Engineer: This site on an alphaproteobacterial FMN reductase mixes aromatic and aliphatic surface with charged side chains and exposed backbone. How does a 63-residue minibinder cover the greasy parts while satisfying the polar ones?

The target sequence: MSSSPKRPLIVGIGGTIRPGSISERALVCSLQAAEAKGAETRLLGGEFLGALPIFDPRPGELSAAQRELADAVRGADGVIVATPGYHGSLSGLIKNALDTLEVTRKDPAPYFQGRPVGTIVTADGWQAAGTTLSALRAIIHALRGWPTPFGAALNASTDLFDPEGACRDPKDRWQLATVAEQVMEFAHMRAAQ

The starting binder: SIVDRFISSLDAEEVEMFERKLRQALEAYPGMDPETQRRLLEQFVRDFSVFLELYRRVKRRRS

This is the structural model for those sequences.
């Protein structure tokens, strides 16, 4: 049958401008779960995302950060996106990162095309988390990604992580692992296609 | 409903897979209002359909 499997590369995009933000910590937990299933991972966290200029659709030279984002997605076998819930949707920081993917529009596989995309939302309250998750999934579809059937919704009004960064609640840990599992399932099935 | 129509299109193995992944989602989302649950369920069906199409292609190659 096939030789040893290639390690899928899973790119994480998430966080806020605050170091150690809840959405970035959730993303790291999910990426660690993907690593435990054999993935190579790459984190584009809040500090990186904060360095992205506001996307300008006019022709022009890309910043180094914009090239790095585009190249990371180009190389990705799967993506996991994490966002806080702000005012019924994803954050402006995450939306700007996703808008920046427009620079790949002429690629053979533009944006997220052909890539599974896991979703993680951290919001104050379940309704806010659910609404934000819905909005994020719609954007991933517009970017031609395959959102995994399960998306993680974490209630940020609780104390989610211990000082070592591990998820305190087994149910939250299970959500983050399930996102990673479904991204890996898609990635492996796509490779076998 | 959209869920009922979708389930009607699945074979027995696919029904089991759908129910397993749906159970995962339902266990994770306690206490959401009915409208939010409906939107998430509709999106789940759409996204599972993509997973199912890929699964069917892989299964055909291995059979």
């Amino acid at each position: 049958m096939s030789s040893s499997p290639k390690r899928p590369l899973i790119v994480g995009i998430g966080g806020t401008i605050r170091p150690g933000s809840i959405s970035e910590r959730a993303l790291v937990c999910s990426l660690q779960a993907a690593e435990a299933k054999g993935a190579e991972t790459r984190l584009l966290g809040g500090e990186f995302l904060g360095a992205l200029p506001i996307f300008d659709p006019r022709p022009g030279e890309l910043s180094a950060a914009q090239r790095e984002l585009a190249d990371a997605v180009r190389g990705a076998d799967g993506v996991i996106v994490a966002t806080p819930g702000y005012h019924g949707s994803l954050s402006g920081l995450i939306k700007n990162a996703l808008d920046t993917l427009e620079v790949t529009r002429k690629d053979p596989a533009p944006y997220f095309q052909g890539r599974p995309v896991g979703t993680i939302v951290t919001a104050d309250g379940w309704q806010a988390a659910g609404t934000t998750l819905s909005a994020l999934r719609a954007i991933i579809h517009a970017l031609r990604g395959w959102p995994t059937p399960f998306g993680a919704a974490l209630n940020a009004s609780t104390d989610l992580f211990d000082p070592e960064g591990a998820c305190r609640d087994p149910k939250d840990r299970w959500q983050l692992a399930t996102v990673a599992e479904q991204v890996m399932e898609f990635a492996h099935m796509r490779a076998a296609q | 409903s959209i869920v009922d129509r979708f389930i009607s299109s699945l074979d027995a193995e696919e029904v089991e897979m759908f129910e397993r992944k749906l159970r995962q989602a339902l266990e994770a989302y306690p206490g959401m209002d009915p409208e939010t649950q409906r939107r998430l369920l509709e999106q789940f069906v759409r996204d599972f359909s993509v997973f199912l199409e890929l699964y069917r292609r892989v299964k055909r190659r291995r059979s």

Analyst: Mainly through its third helix and the preceding loop, with help from its second helix. All structures and effects here are model predictions, plausible but untested by experiment. Positions up to 63 are the binder's, and the higher ones we discuss are the target's.

Engineer: Binder Thr36, in the third helix, rests on the target's Gly130. What does threonine 36 to methionine do?

Analyst: It is predicted to be beneficial and becomes the running best. Met36 reaches Thr131 as well, probably because a longer, flexible side chain can cover the flat surface beside a glycine.

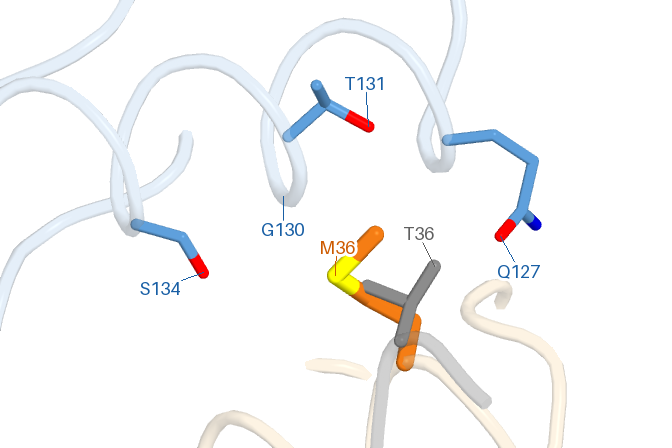
Threonine 36 to methionine near Gly130 and Thr131, with the old side chain gray, the new one orange and target residues blue. These views use one predicted model apiece and draw its polar contacts as dashes; a bond that most other predictions lack is treated as absent in the text.

Engineer: Tyr55 and Val58 both touch Met189. What about tyrosine 55 to phenylalanine with valine 58 to alanine?

Analyst: The pair is predicted to be deleterious. Phe55 keeps its contact, but Ala58 leaves Met189 and only grazes Gln193. Lost packing may be responsible, though the missing hydroxyl could matter too.

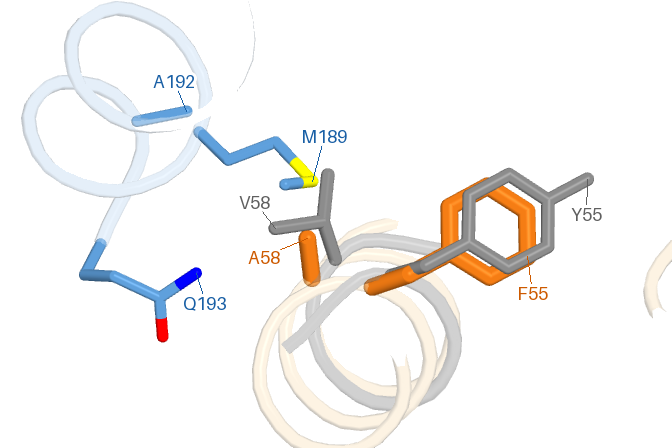
Tyrosine 55 to phenylalanine and valine 58 to alanine, with Met189, Ala192 and Gln193.

Engineer: Take arginine 20 to lysine, alanine 28 to glycine and leucine 54 to valine. Arg20 has no steady partner, loop residue Ala28 meets Phe150, Trp174 and Gln175, and Leu54 meets Phe186, Met189, Arg190 and Gln193.

Analyst: The prediction is deleterious. Lys20 gains a salt bridge to Glu181 and Val54 sits against Trp146 and Met189, but Gly28 hardly touches its neighbors. Glycine may loosen the loop, although no mutation is isolated.

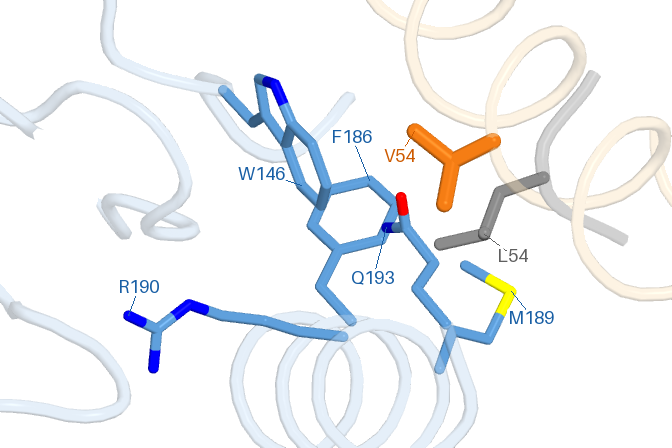
Leucine 54 to valine, with Trp146, Phe186 and Met189.

Engineer: In the loop, Tyr29 contacts Trp126, Phe150 and Ala153 and hydrogen-bonds to the Gly151 backbone. And tyrosine 29 to histidine?

Analyst: It is predicted to be deleterious. His29 bonds to Gln175 instead and loses Trp126, suggesting that the shorter ring cannot span the same site.

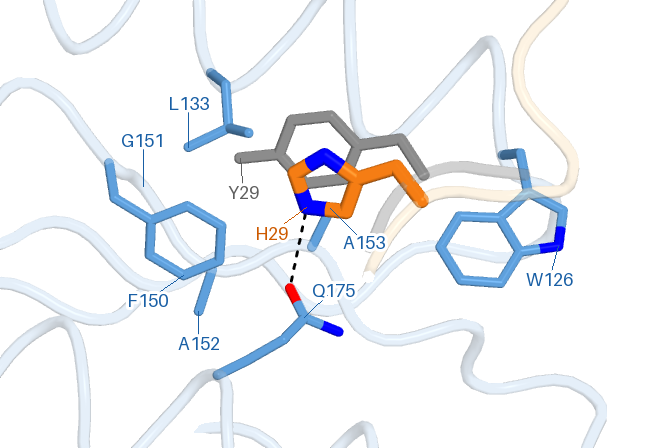
Tyrosine 29 to histidine, with Trp126, Phe150, Gly151 and Gln175.

Engineer: Asp47 forms a salt bridge with Arg137, bonds to His141 and Trp146, and touches Pro147 and Pro149. What happens with aspartate 47 to alanine?

Analyst: A deleterious effect is predicted. Ala47 keeps only Pro149, probably leaving Arg137 without a nearby counter-charge.

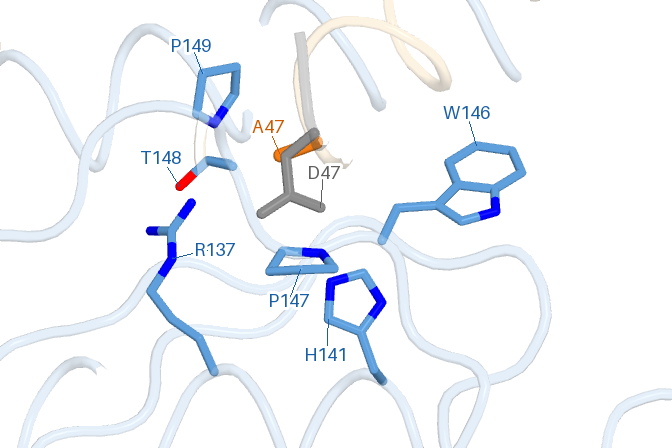
Aspartate 47 to alanine, with Arg137, His141 and Pro149.

Engineer: Leu40 brushes Gly130, Leu133 and Ser134, while Phe48 lies on Pro149. How do leucine 40 to arginine and phenylalanine 48 to glycine fare?

Analyst: They are predicted to be strongly deleterious, with no reliable binding arrangement. A charge beside Leu133 and a helix-weakening glycine are both plausible causes.

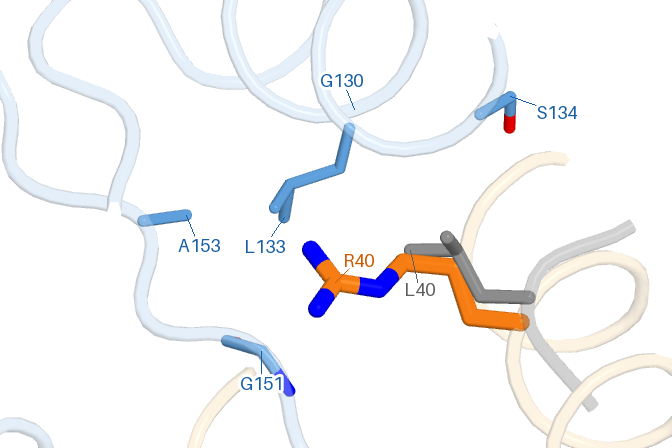
Leucine 40 to arginine, with Gly130, Leu133 and Ser134.

Engineer: Gln24 touches Trp174, and Phe51 touches Trp146, Glu185 and Met189. What about glutamine 24 to glutamate with phenylalanine 51 to lysine?

Analyst: This variant is predicted to be severely deleterious, and its placement is uncertain. Lysine may suit that largely hydrophobic patch poorly, and glutamate could also be repelled by nearby target acids.

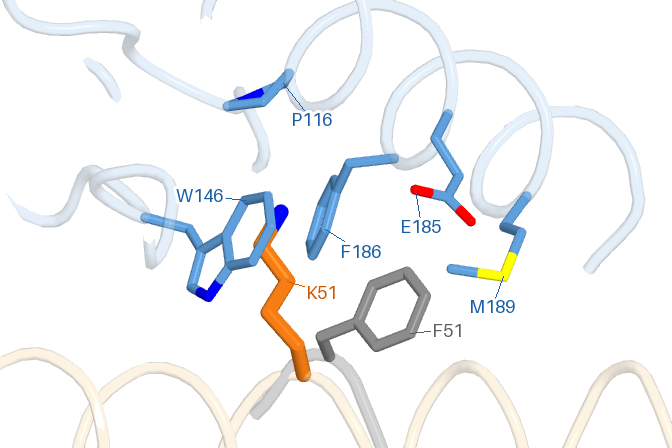
Phenylalanine 51 to lysine, overlaid on the earlier design's pose, with Trp146, Glu185 and Met189.

Engineer: Consider alanine 28 to leucine, phenylalanine 48 to methionine and tyrosine 55 to leucine. The originals contact the Phe150 patch, Pro149 and Met189, respectively.

Analyst: The predicted effect is strongly deleterious, and the binder finds no convincing position. All three replacements are hydrophobic, so shape probably matters: leucine may crowd position 28, and two aromatic rings disappear.

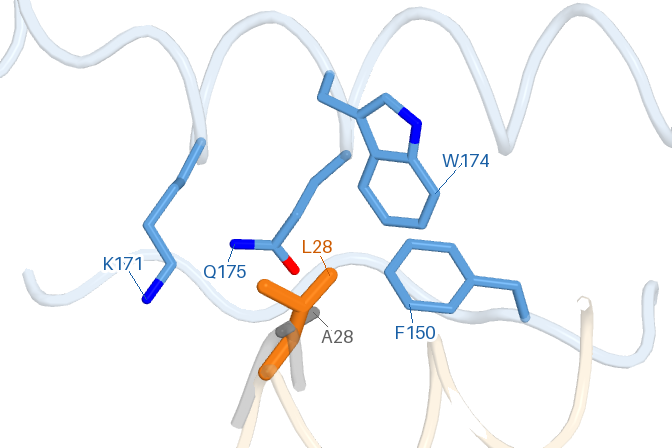
Alanine 28 to leucine, with Phe150, Trp174 and Gln175.

Engineer: Arg39 grazes Ser134, Gln43 bonds to it and touches Arg137, and Tyr55 meets Met189. What of arginine 39 to isoleucine, glutamine 43 to histidine and tyrosine 55 to glutamine?

Analyst: Together they are predicted to be deleterious. The contacts are essentially unchanged and do not explain why.

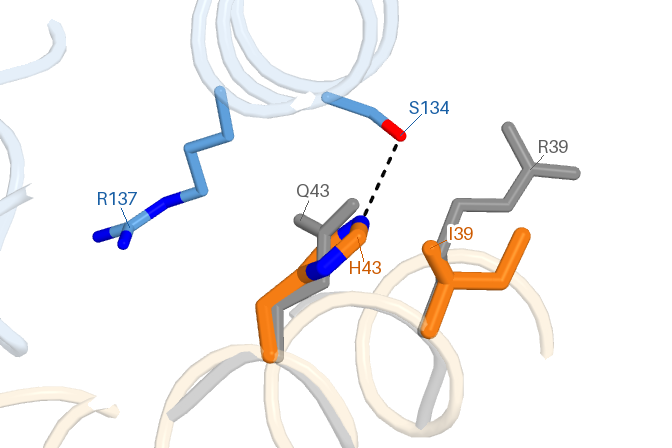
Glutamine 43 to histidine and arginine 39 to isoleucine, with Ser134 and Arg137.

Engineer: Ala25 lies against Phe150, and Gln43 against Ser134 and Arg137. What about alanine 25 to glutamine with glutamine 43 to aspartate?

Analyst: This pair is predicted to be beneficial and becomes the running best. Gln25 makes only slight contact, while Asp43 keeps the Ser134 bond and binder Arg39 adds another. A negative charge beside Arg137 may help, though no salt bridge appears and neither mutation is tried alone.

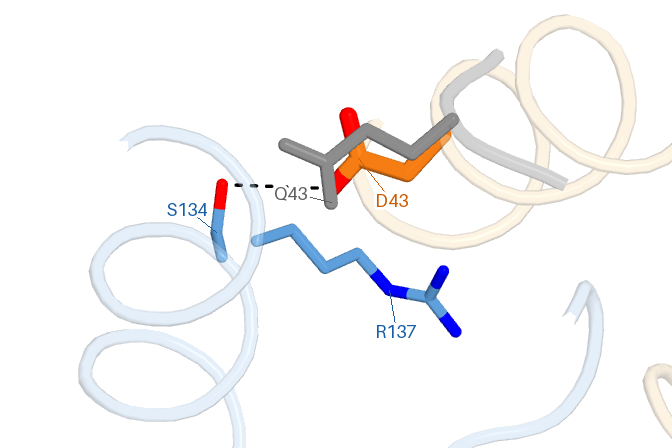
Glutamine 43 to aspartate, with Ser134 and Arg137.

Engineer: Now Ala28 touches Phe150 and Trp174, and Asp47 engages Arg137, His141 and Pro147. How about alanine 28 to valine with aspartate 47 to histidine?

Analyst: The prediction is strongly deleterious. Both keep their neighbors, but the salt bridge goes and the binder's loop loses contacts with Trp126, Gln127 and Ala129. Extra bulk at either position may shift the binder.

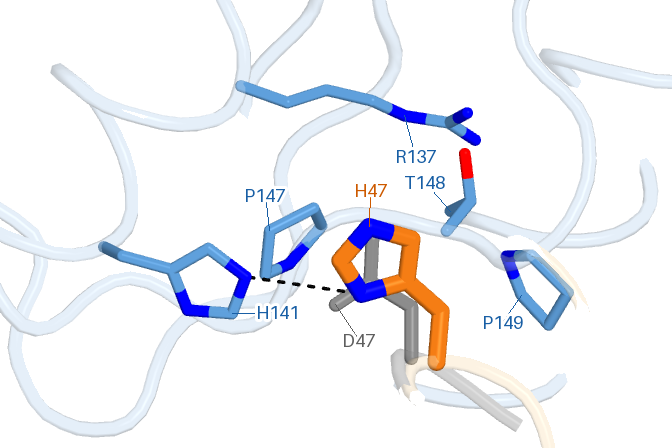
Aspartate 47 to histidine, with Arg137, His141 and Pro147.

Engineer: With Asp47 still paired to Arg137, what does aspartate 47 to alanine do in this background?

Analyst: Here it is predicted to be neutral, so the running best stands. Ala47 gives up the salt bridge, touches Pro149 and makes a backbone hydrogen bond with Trp146. Perhaps Asp43 now supplies the counter-charge, making Asp47 dispensable.

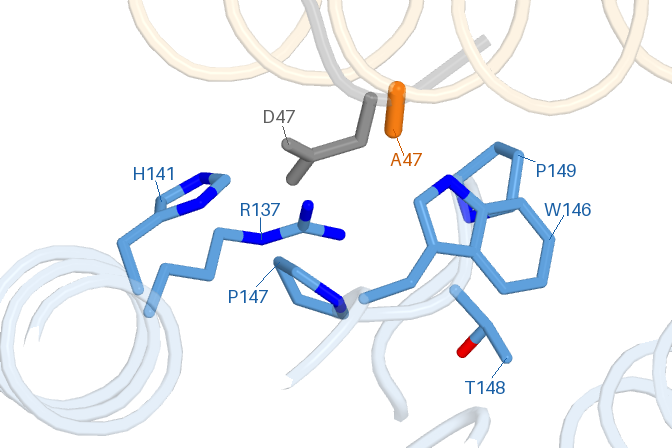
Aspartate 47 to alanine, with Arg137, Trp146 and Pro149.

Engineer: Take leucine 40 to glycine, phenylalanine 44 to leucine and leucine 54 to serine. Leu40 skims Leu133, Phe44 covers Pro149, and Leu54 touches Met189, Arg190 and Gln193.

Analyst: They are predicted to be highly deleterious. Leu44 keeps Pro149, but Gly40 has no steady contact, Ser54 retains only Met189, and the loop loses contacts with Trp126 and Gln127. Stripping so much hydrophobic bulk from one helix probably unsettles it.

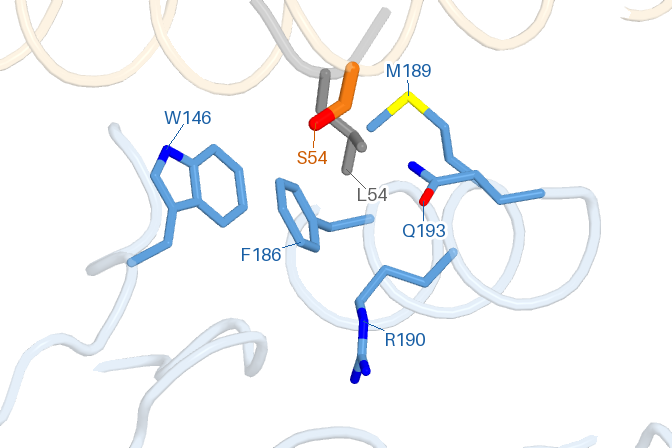
Leucine 54 to serine, with Met189, Arg190 and Gln193.

Engineer: Val50 sits on Trp146, and Phe51 on Glu185, Phe186 and Met189. And valine 50 to phenylalanine with phenylalanine 51 to lysine?

Analyst: A large deleterious effect is predicted, with no dependable bound structure. Both Lys51 variants fare this way, which suggests the position needs a hydrophobic residue, though Phe50 could also crowd Trp146.

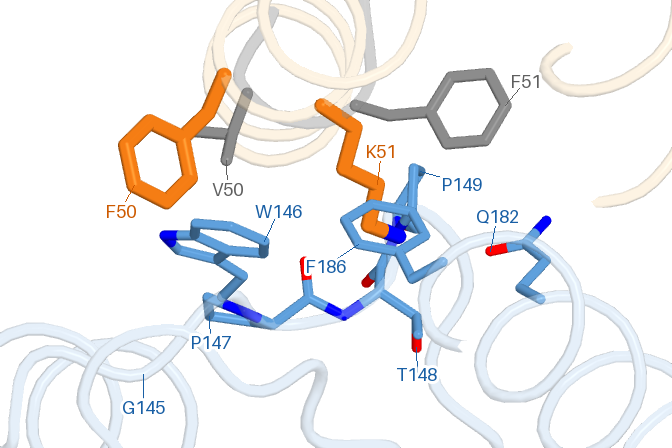
Valine 50 to phenylalanine and phenylalanine 51 to lysine, overlaid on the earlier design's pose, with Trp146 and Phe186.

Engineer: What about glutamate 27 to arginine, aspartate 47 to alanine and leucine 54 to valine? Glu27 has no steady partner, Asp47 pairs with Arg137, and Leu54 touches Met189, Arg190 and Gln193.

Analyst: The combination is predicted to be beneficial and becomes the running best. Arg27 lies against Trp174, Ala47 against Pro147, and Val54 among Trp146, Phe186 and Met189. Binder Gln24 also gains bonds to Glu181 and Gln182. Since Ala47 alone is neutral here, the gain may come from arginine on an aromatic ring or from valine's fit, though Val54 also appears in an earlier, deleterious variant.

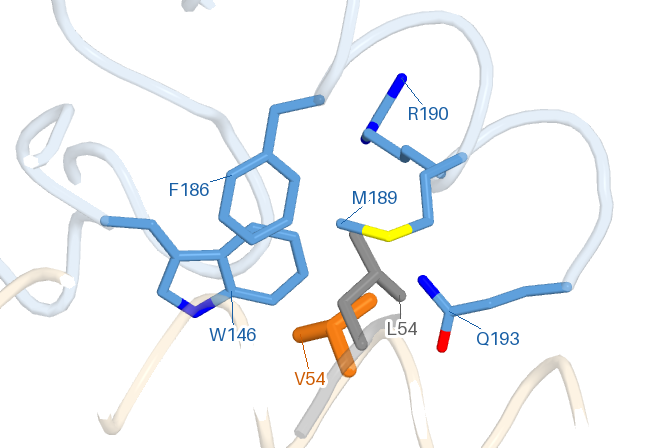
Leucine 54 to valine, with Trp146, Phe186 and Met189.

Engineer: Tyr29 bonds to Gly151 and touches Ala153, while Arg39 bonds to Ser134. What of tyrosine 29 to histidine with arginine 39 to valine?

Analyst: The pair is predicted to be strongly deleterious. His29 keeps Gly151 but loses Ala153, Val39 cannot bond to Ser134, and binder Pro30 leaves Trp126. Both histidine variants suggest that tyrosine's larger ring helps seat the loop.

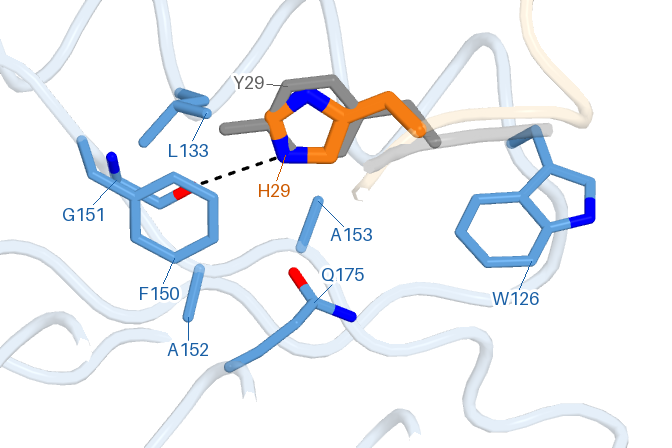
Tyrosine 29 to histidine, with Trp126, Gly151 and Ala153.

Engineer: Which design is best overall?

Analyst: The one carrying Gln25, Arg27, Met36, Asp43, Ala47 and Val54. It is predicted to be far better than the start, with a confidently modelled interface.

Its sequence: SIVDRFISSLDAEEVEMFERKLRQQLRAYPGMDPEMQRRLLEDFVRAFSVFLEVYRRVKRRRS

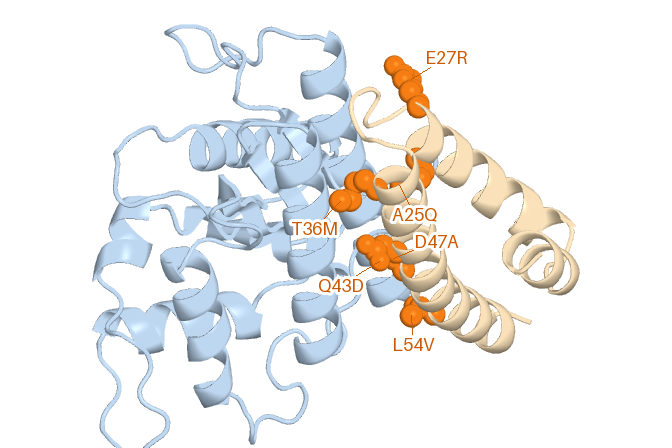
The final complex, with the target pale blue, the binder pale orange and side chains that differ from the start as orange spheres.

Engineer: So what does this target want from a binder?

Analyst: The predictions favor tyrosine at 29 beside the Gly151 strand region and methionine at 36 over Gly130 and Thr131, the two preferences shown by single mutations. Combined mutations suggest alanine at 28, leucine at 40, aromatics at 44 and 48 on Pro149, and hydrophobic residues at 50, 51, 54, 55 and 58 along Trp146, Phe186, Met189 and Gln193.

At the polar spots, they favor an acid near Arg137, with Asp47 dispensable in the Gln25 and Asp43 background. The best design also places Arg39 at Ser134, Arg27 on Trp174, and Gln24 at Glu181 and Gln182. They argue against histidine at 29 and, less directly, against charge at 40 or 51, glycine at packing positions, and extra bulk at 28.